The target is a DUF4402 domain-containing protein from Sphingomonas, possibly a single domain of it. Its site is a stretch of beta strands and neighbouring loops, where an 80-residue minibinder meets both side chains and exposed backbone.

Target sequence: MDYRKLLVAAALAAGLSAPAQAVPVSAAPDATGRALILVPLTLTKIDDLAFGTIVPSASVSGTVTINATTGARSVTGGVAAYPSDFGHRAYFGGAGSPNQQVIVAVTAPDELTSTTNSADKIPVLALTLDGSPIRSINPTTRTFFFGVGGVIEIGANQPEGLYESTFEVTATYL

Starting binder: MNKLFLYIYYEKGKYVVSVAVKGENSEPLGNYDAGAFDSLEEAKASLDKAEKKAKRKAKKAPGLEGFEVIVEVFDNKDNQ

Computed backbone of the complex, before any changes:
């Protein structure tokens, strides 16, 4: 397959006219054909994200955090955590083709909204992940899992009630 | 050092720019969409703006500064 060297030898012949024949040129490197067949991804919610029961301060704002890895709740500022309802991380399971990488995406809502008074809001400062958004599908179980935590801001005199929002979670083959 | 990841990948006919923040000694933030574009060129052109916005957000909450910026572009269009 290295016929390029033959052209140089032909050009050195004394007094002879080499034929002007086209020698095929090979692509370098060789081309490759390929196809990758993947099983459609599935993604299932195992748990919602819950911040638990919170007692606001009359005068000082604060935050509530759910750790994405442990599910542990912590608070800052004037906020008190009610001791019998701790909340929990959100948790998700996915399935697909083994040894493939996926990227998970978690889109935080701007706020939680009171279910009884839509003018009352709790800002969502962040959603968090229990590690890299790049995940590998387990070659044996054909699954992957991830936790989602978050941080919310509780205002002074935050009106009572249940606050909710939805957030989108996606997974895409890389 | 804190890390700021800028990912570009293909999804549902668009190039998505995704931002992830990892504090050196803190829980990583979940990645979020910083835009979806019709071409890779447009997605790459958005990265400076996405980086600046992500730094502002991270400084306010959770109060992170000083980032190593990491860009990763995935060639996954053919997987879709």
């Amino acid at each position: 397959m290295d016929y390029r060297k033959l052209l140089v030898a032909a050009a050195l012949a004394a007094g002879l006219s080499a034929p002007a024949q086209a020698v095929p040129v090979s692509a370098a490197p060789d081309a490759t054909g390929r196809a990758l067949i993947l099983v459609p991804l599935t993604l299932t919610k195992i748990d919602d994200l819950a911040f638990g029961t919170i007692v606001p301060s009359a005068s000082v704002s604060g935050t509530v955090t759910i750790n994405a890895t442990t599910g542990a709740r912590s608070v800052t500022g004037g906020v008190a955590a009610y001791p019998s309802d701790f909340g929990h991380r959100a948790y998700f399971g996915g399935a697909g083709s083994p040894n493939q990488q996926v990227i998970v995406a978690v889109t935080a809502p701007d706020e939680l909204t009171s279910t009884t008074n839509s003018a009352d809001k709790i800002p969502v400062l962040a959603l968090t992940l229990d590690g890299s958004p790049i995940r590998s599908i387990n070659p044996t179980t054909r699954t992957f899992f991830f936790g989602v935590g978050g941080v919310i801001e509780i205002g002074a005199n935050q009106p009572e009630g249940l606050y909710e929002s939805t957030f989108e979670v996606t997974a895409t083959y890389l | 050092m804190n890390k700021l990841f800028l990912y570009i990948y293909y999804e549902k006919g668009k190039y998505v720019v995704s931002v992830a923040v990892k504090g050196e000694n803190s829980e990583p933030l979940g990645n979020y969409d910083a835009g979806a574009f019709d071409s890779l060129e447009e997605a790459k052109a958005s990265l400076d703006k996405a980086e600046k916005k992500a730094k502002r957000k991270a400084k306010k909450a959770p109060g992170l500064e000083g980032f190593e910026v990491i860009v990763e572009v995935f060639d996954n269009k053919d997987n879709q």

In the starting design, binder Y7, Y9 and F74 cover a nonpolar patch formed by target I103, P133, I134 and L174. Binder E11 hydrogen-bonds to target T172, the binder's third strand runs beside target L127, and its tail reaches the backbone of target Y173 and L174.

All structures and binding changes here are computed, and none has been checked by measurement. Each round makes one or more replacements in the incumbent, the best binder so far.

Q: Does S18L with L29A impair binding to the target?

A: No, it improves predicted binding. On the binder's second strand, S18 has no steady contact, whereas leucine rests against target I103, A105 and P133. On the third strand, L29 grazes target residues 126 to 129, and alanine grazes only T128. Binder E27 also loses its contacts with target A68 and its packing on T128. Covering more nonpolar surface plausibly helps, but the two effects are not separated. Both replacements enter the incumbent.

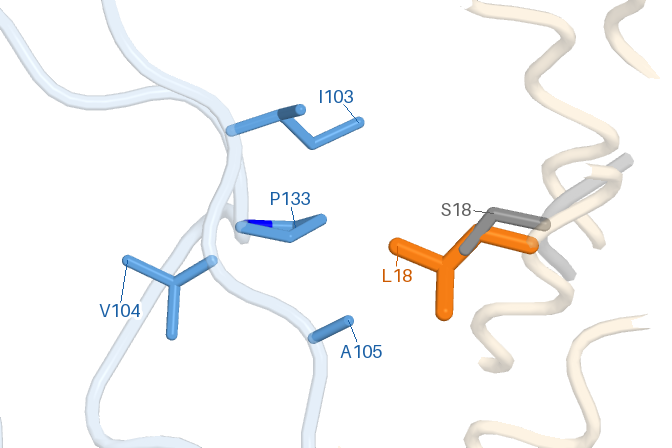
S18L with the old side chain in gray, the new one in orange, and target I103, V104, A105 and P133 in blue. Only one of the repeated predictions is pictured each time, with dashes for its possible hydrogen bonds; the text goes by what most predictions agree on, which may be fewer bonds.

Q: Gain, loss or no change from L18I with A29L?

A: A large predicted loss. Isoleucine keeps target I103 but gives up A105 and P133. The restored L29 packs against target T128, and binder G30 gains a backbone hydrogen bond with target L127. These additions apparently do not compensate, though either replacement could be responsible. The incumbent stays.

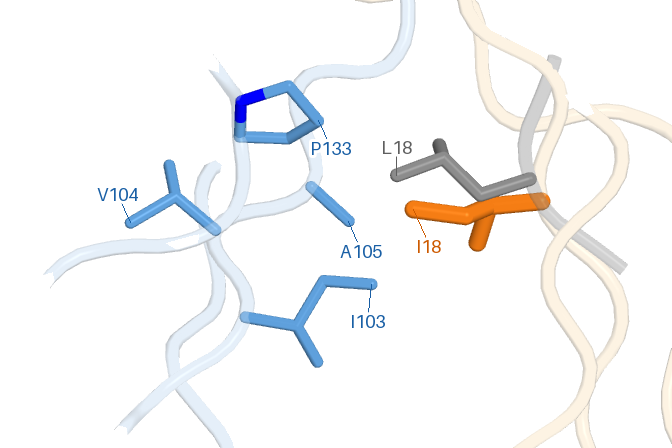
L18I beside target I103, V104, A105 and P133.

Q: Should I prioritize L18E when choosing which binders to make?

A: No, deprioritize it; predicted binding falls sharply. Glutamate still reaches target I103 and A105 but misses P133. The likely cost is a charged group shedding water among nonpolar side chains that offer it no partner.

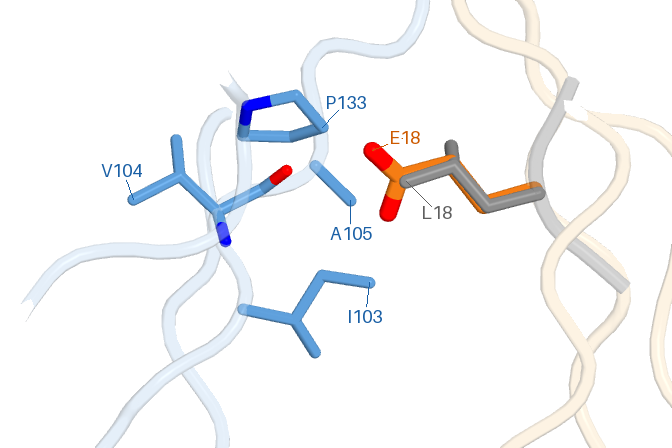
L18E with target I103, V104, A105 and P133.

Q: Does the Y32E variant show enhanced affinity over the incumbent?

A: No, predicted affinity is diminished. Y32, on the binder's third strand, only brushes target V106, and glutamate has no lasting contact. So faint a contact explains little; the tyrosine may also support the binder's own sheet.

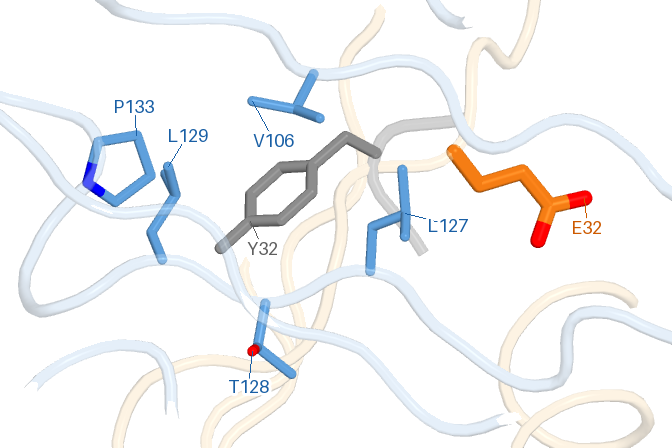
Y32E near target V106, L127, T128, L129 and P133.

Q: Could you advise me whether E27Q weakens or strengthens the binder's grip?

A: It weakens the modelled grip. E27, in a binder loop, leans on target N67, while glutamine, similar in size but uncharged, finds no steady partner. The lost contact may contribute, but it does not establish a need for negative charge here.

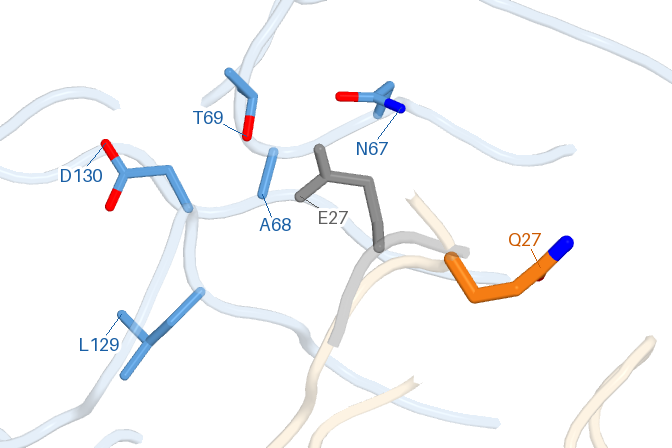
E27Q near target N67, A68, T69, L129 and D130.

Q: What's the binding outcome of E11H?

A: No meaningful shift is predicted. On the binder's first strand, histidine hydrogen-bonds to and packs against target T172, just as glutamate does. The hydrogen bond seems to matter more than the charge. The incumbent keeps E11.

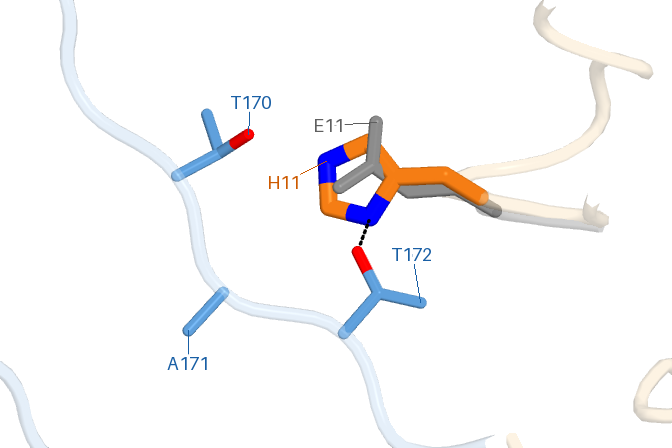
E11H beside target T170, A171 and T172.

Q: Does L18I alone impair binding?

A: Yes, predicted binding is impaired. Isoleucine touches target I103 and A105 but loses P133. It has the same atoms as leucine but branches closer to the backbone, a shape that probably fits this patch less well. The drop is smaller than with L18I and A29L together, suggesting that leucine at binder position 29 adds its own cost in that pair.

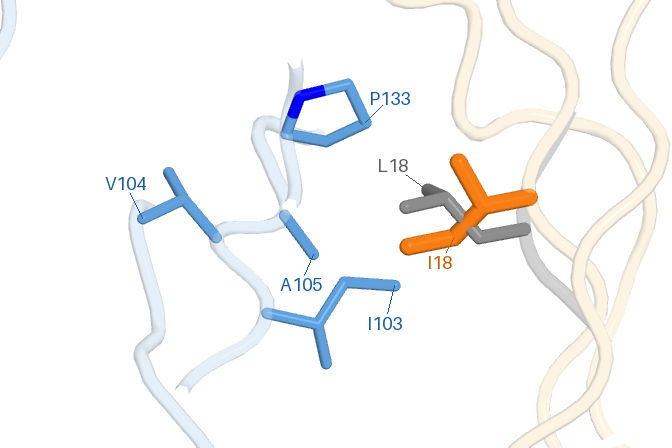
L18I against target I103, V104, A105 and P133.

Q: Gain, loss or no change from Y7R with N76M?

A: A large computed loss. In the incumbent, first-strand Y7 lies on target I103, P133 and I134, while N76 in the tail hydrogen-bonds to the backbone of target Y173 and touches L174. The variant cannot be placed reliably on the target, so its contacts are unknown. Arginine would bring charge to a nonpolar patch, and methionine lacks asparagine's hydrogen-bonding amide; either could be to blame.

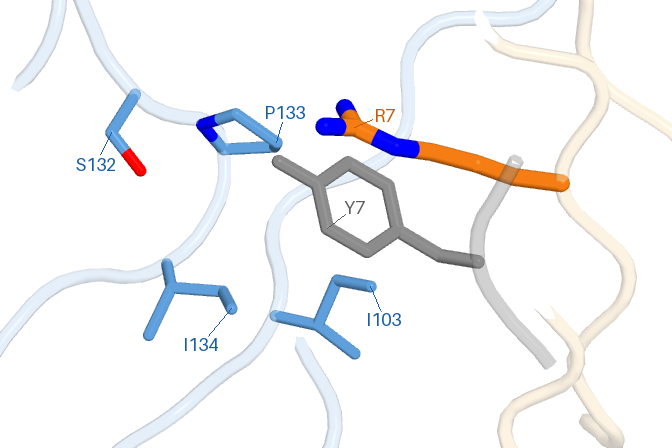
Y7R with target I103, S132, P133 and I134.

Q: Should I prioritize A29S?

A: There is no particular reason to; predicted binding is about the same. Serine settles against target T128, which alanine only skims. Either small side chain appears acceptable, and the incumbent retains A29.

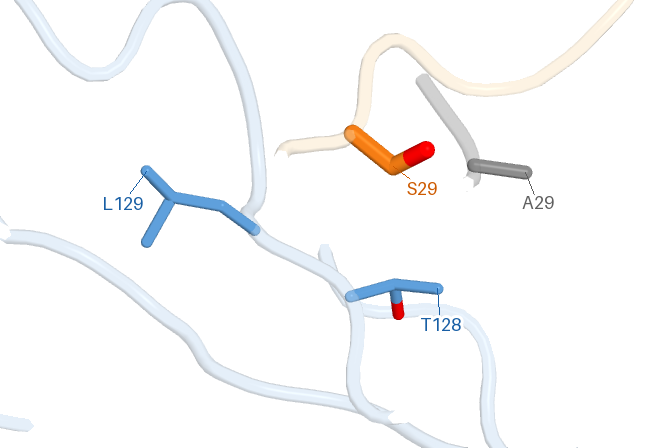
A29S near target T128 and L129, with the old binder laid onto the new pose.

Q: Does the D33K variant show enhanced affinity over the incumbent?

A: Yes, predicted affinity is enhanced. D33, on the binder's third strand, makes no steady contact, whereas lysine reaches target A105. Its long hydrocarbon stem probably supplies packing that the short aspartate cannot, and the reversed charge may also matter. D33K joins the incumbent.

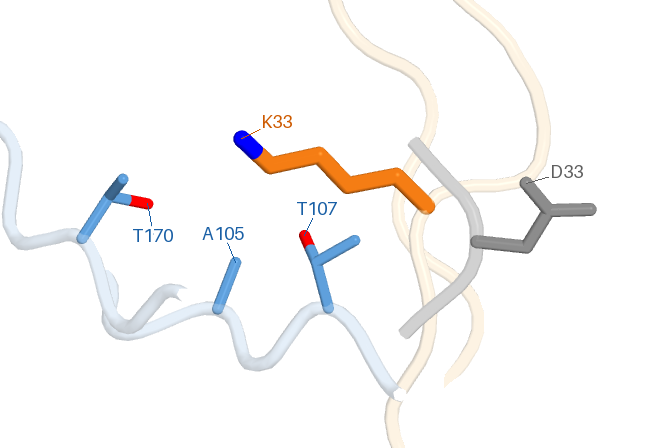
D33K beside target A105, T107 and T170.

Q: Does K33N with K44E weaken or strengthen the grip?

A: It weakens the predicted grip. Asparagine at binder position 33 loses the contact with target A105. Position 44, on the binder's helix, has no steady target contact as either residue. The lost packing is the more visible explanation, but an effect of the helix's changed charge cannot be excluded.

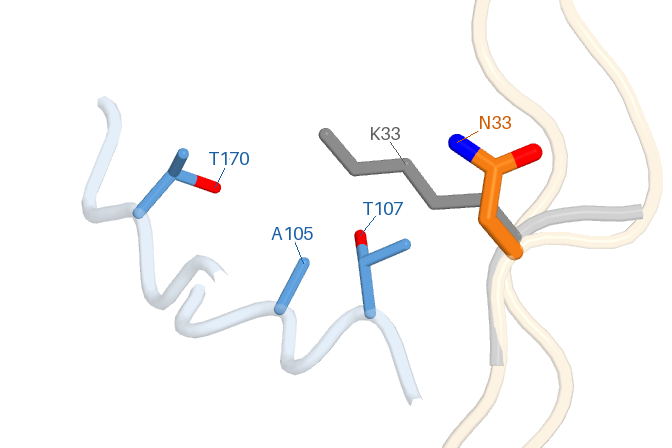
K33N beside target A105, T107 and T170.

Q: What's the binding outcome of N79E?

A: No meaningful shift is computed. The binder's tail trades a hydrogen bond to the backbone of target L174 for glancing contacts with target L36, L38 and L174. That bond appears dispensable, but with nothing gained, N79 stays.

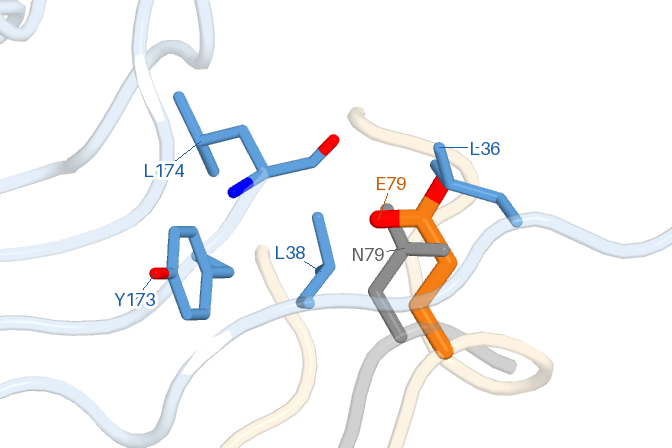
N79E among target L36, L38, Y173 and L174.

Q: Does Q80V impair binding?

A: No; predicted binding is left intact. The binder's last residue stops hydrogen-bonding to the backbone of target Y173 and packs against that residue instead. The exchange may be even, or the chain end may contribute little. The incumbent keeps Q80.

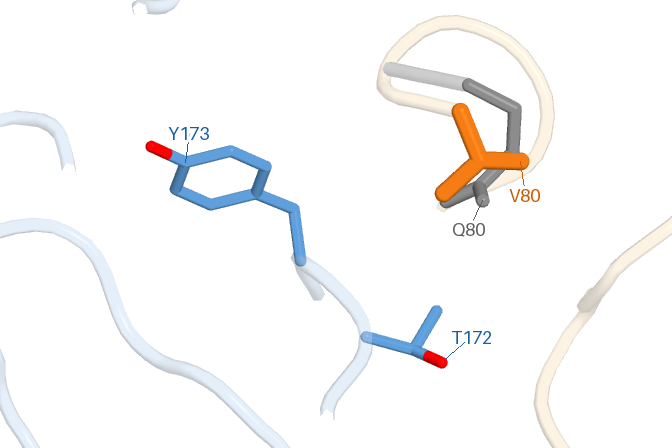
Q80V next to target T172 and Y173.

Q: Gain, loss or no change from K33N with F74Y?

A: A predicted loss. On the binder's fourth strand, tyrosine preserves phenylalanine's contacts with target I134 and L174, while N33 again loses target A105. Two weaker variants now share K33N, which casts suspicion on it, although it is not tested alone and tyrosine's hydroxyl could carry a cost too.

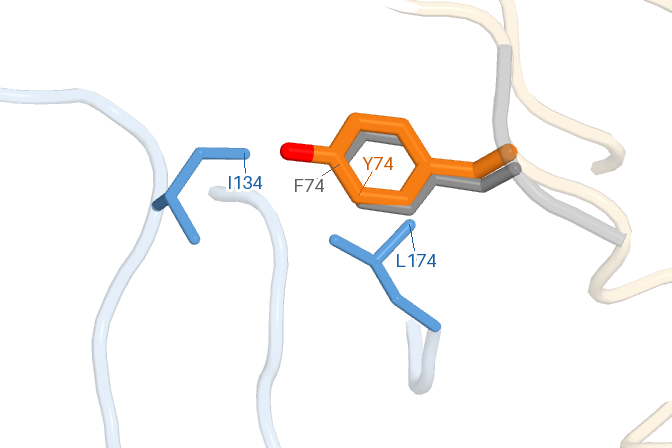
F74Y against target I134 and L174.

Q: Should I prioritize P62F?

A: Yes, prioritize it; predicted binding rises. P62, in the binder's helix, has no lasting contact, but phenylalanine lies across target A126, T128 and V151. Binder A61 also gains packing on target L125, and binder N31 forms a backbone-to-backbone hydrogen bond with target L127. The ring seems to widen the interface and may help seat the neighbouring strand. P62F is carried forward.

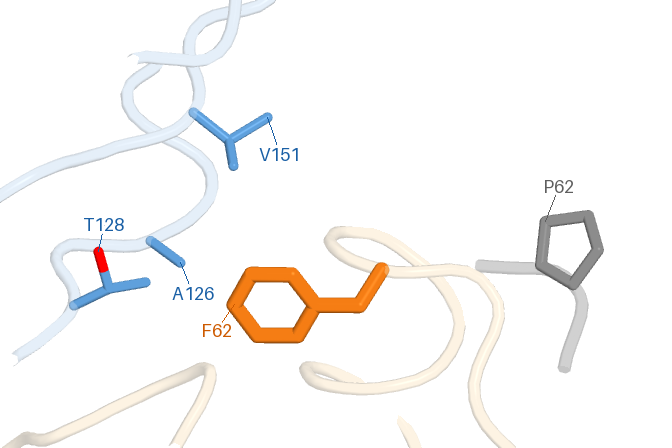
P62F with target A126, T128 and V151, the old binder laid onto the new pose.

Q: Does the variant with L18A and E27K show enhanced affinity over the incumbent?

A: No, predicted affinity is comparable. Alanine gives up target I103, A105 and P133, and lysine loses a faint touch on target N67. Elsewhere, binder E11 gains a hydrogen bond to target T170. Binder N31 exchanges its bonds to the backbone of target V104 and V106 for one to L129, and packs on target T128, which binder F62 releases. This rearrangement may offset the missing leucine, though neither replacement is isolated. The incumbent stays.

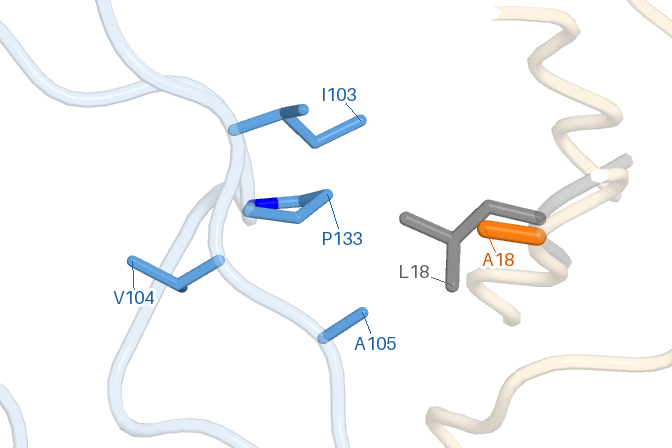
L18A near target I103, V104, A105 and P133.

The best design overall carries S18L, L29A, D33K and P62F. It is predicted to bind far better than the start, and its interface is modelled with confidence.

Final binder: MNKLFLYIYYEKGKYVVLVAVKGENSEPAGNYKAGAFDSLEEAKASLDKAEKKAKRKAKKAFGLEGFEVIVEVFDNKDNQ

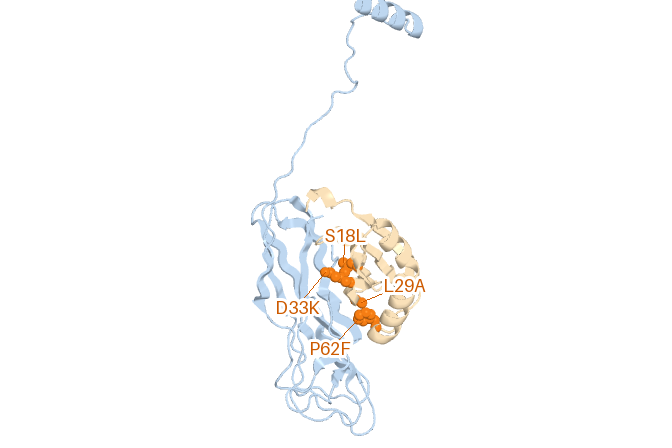
The whole final complex, with the target in pale blue, the binder in pale orange and the side chains that differ from the start as orange spheres.

The predictions favor a binder that covers the target's I103, A105, P133, I134 and L174 with nonpolar side chains: aromatic rings at binder positions 7, 9 and 74, and leucine at 18. Isoleucine and especially glutamate fare worse at 18, while alanine holds level when accompanied by E27K and shifted contacts. They also favor phenylalanine at binder position 62, over target A126, T128 and V151, and lysine at 33, which in the final model packs on target A105 and hydrogen-bonds to T170.

Around this core, the predictions support a small residue at binder position 29 and a hydrogen-bonding one at 11, with binder N31 and N76 engaging the target's backbone. Binder positions 79 and 80 tolerate the replacements tried. Y32E, E27Q and the pairs containing K33N are expected to weaken binding, and Y7R with N76M to weaken it severely.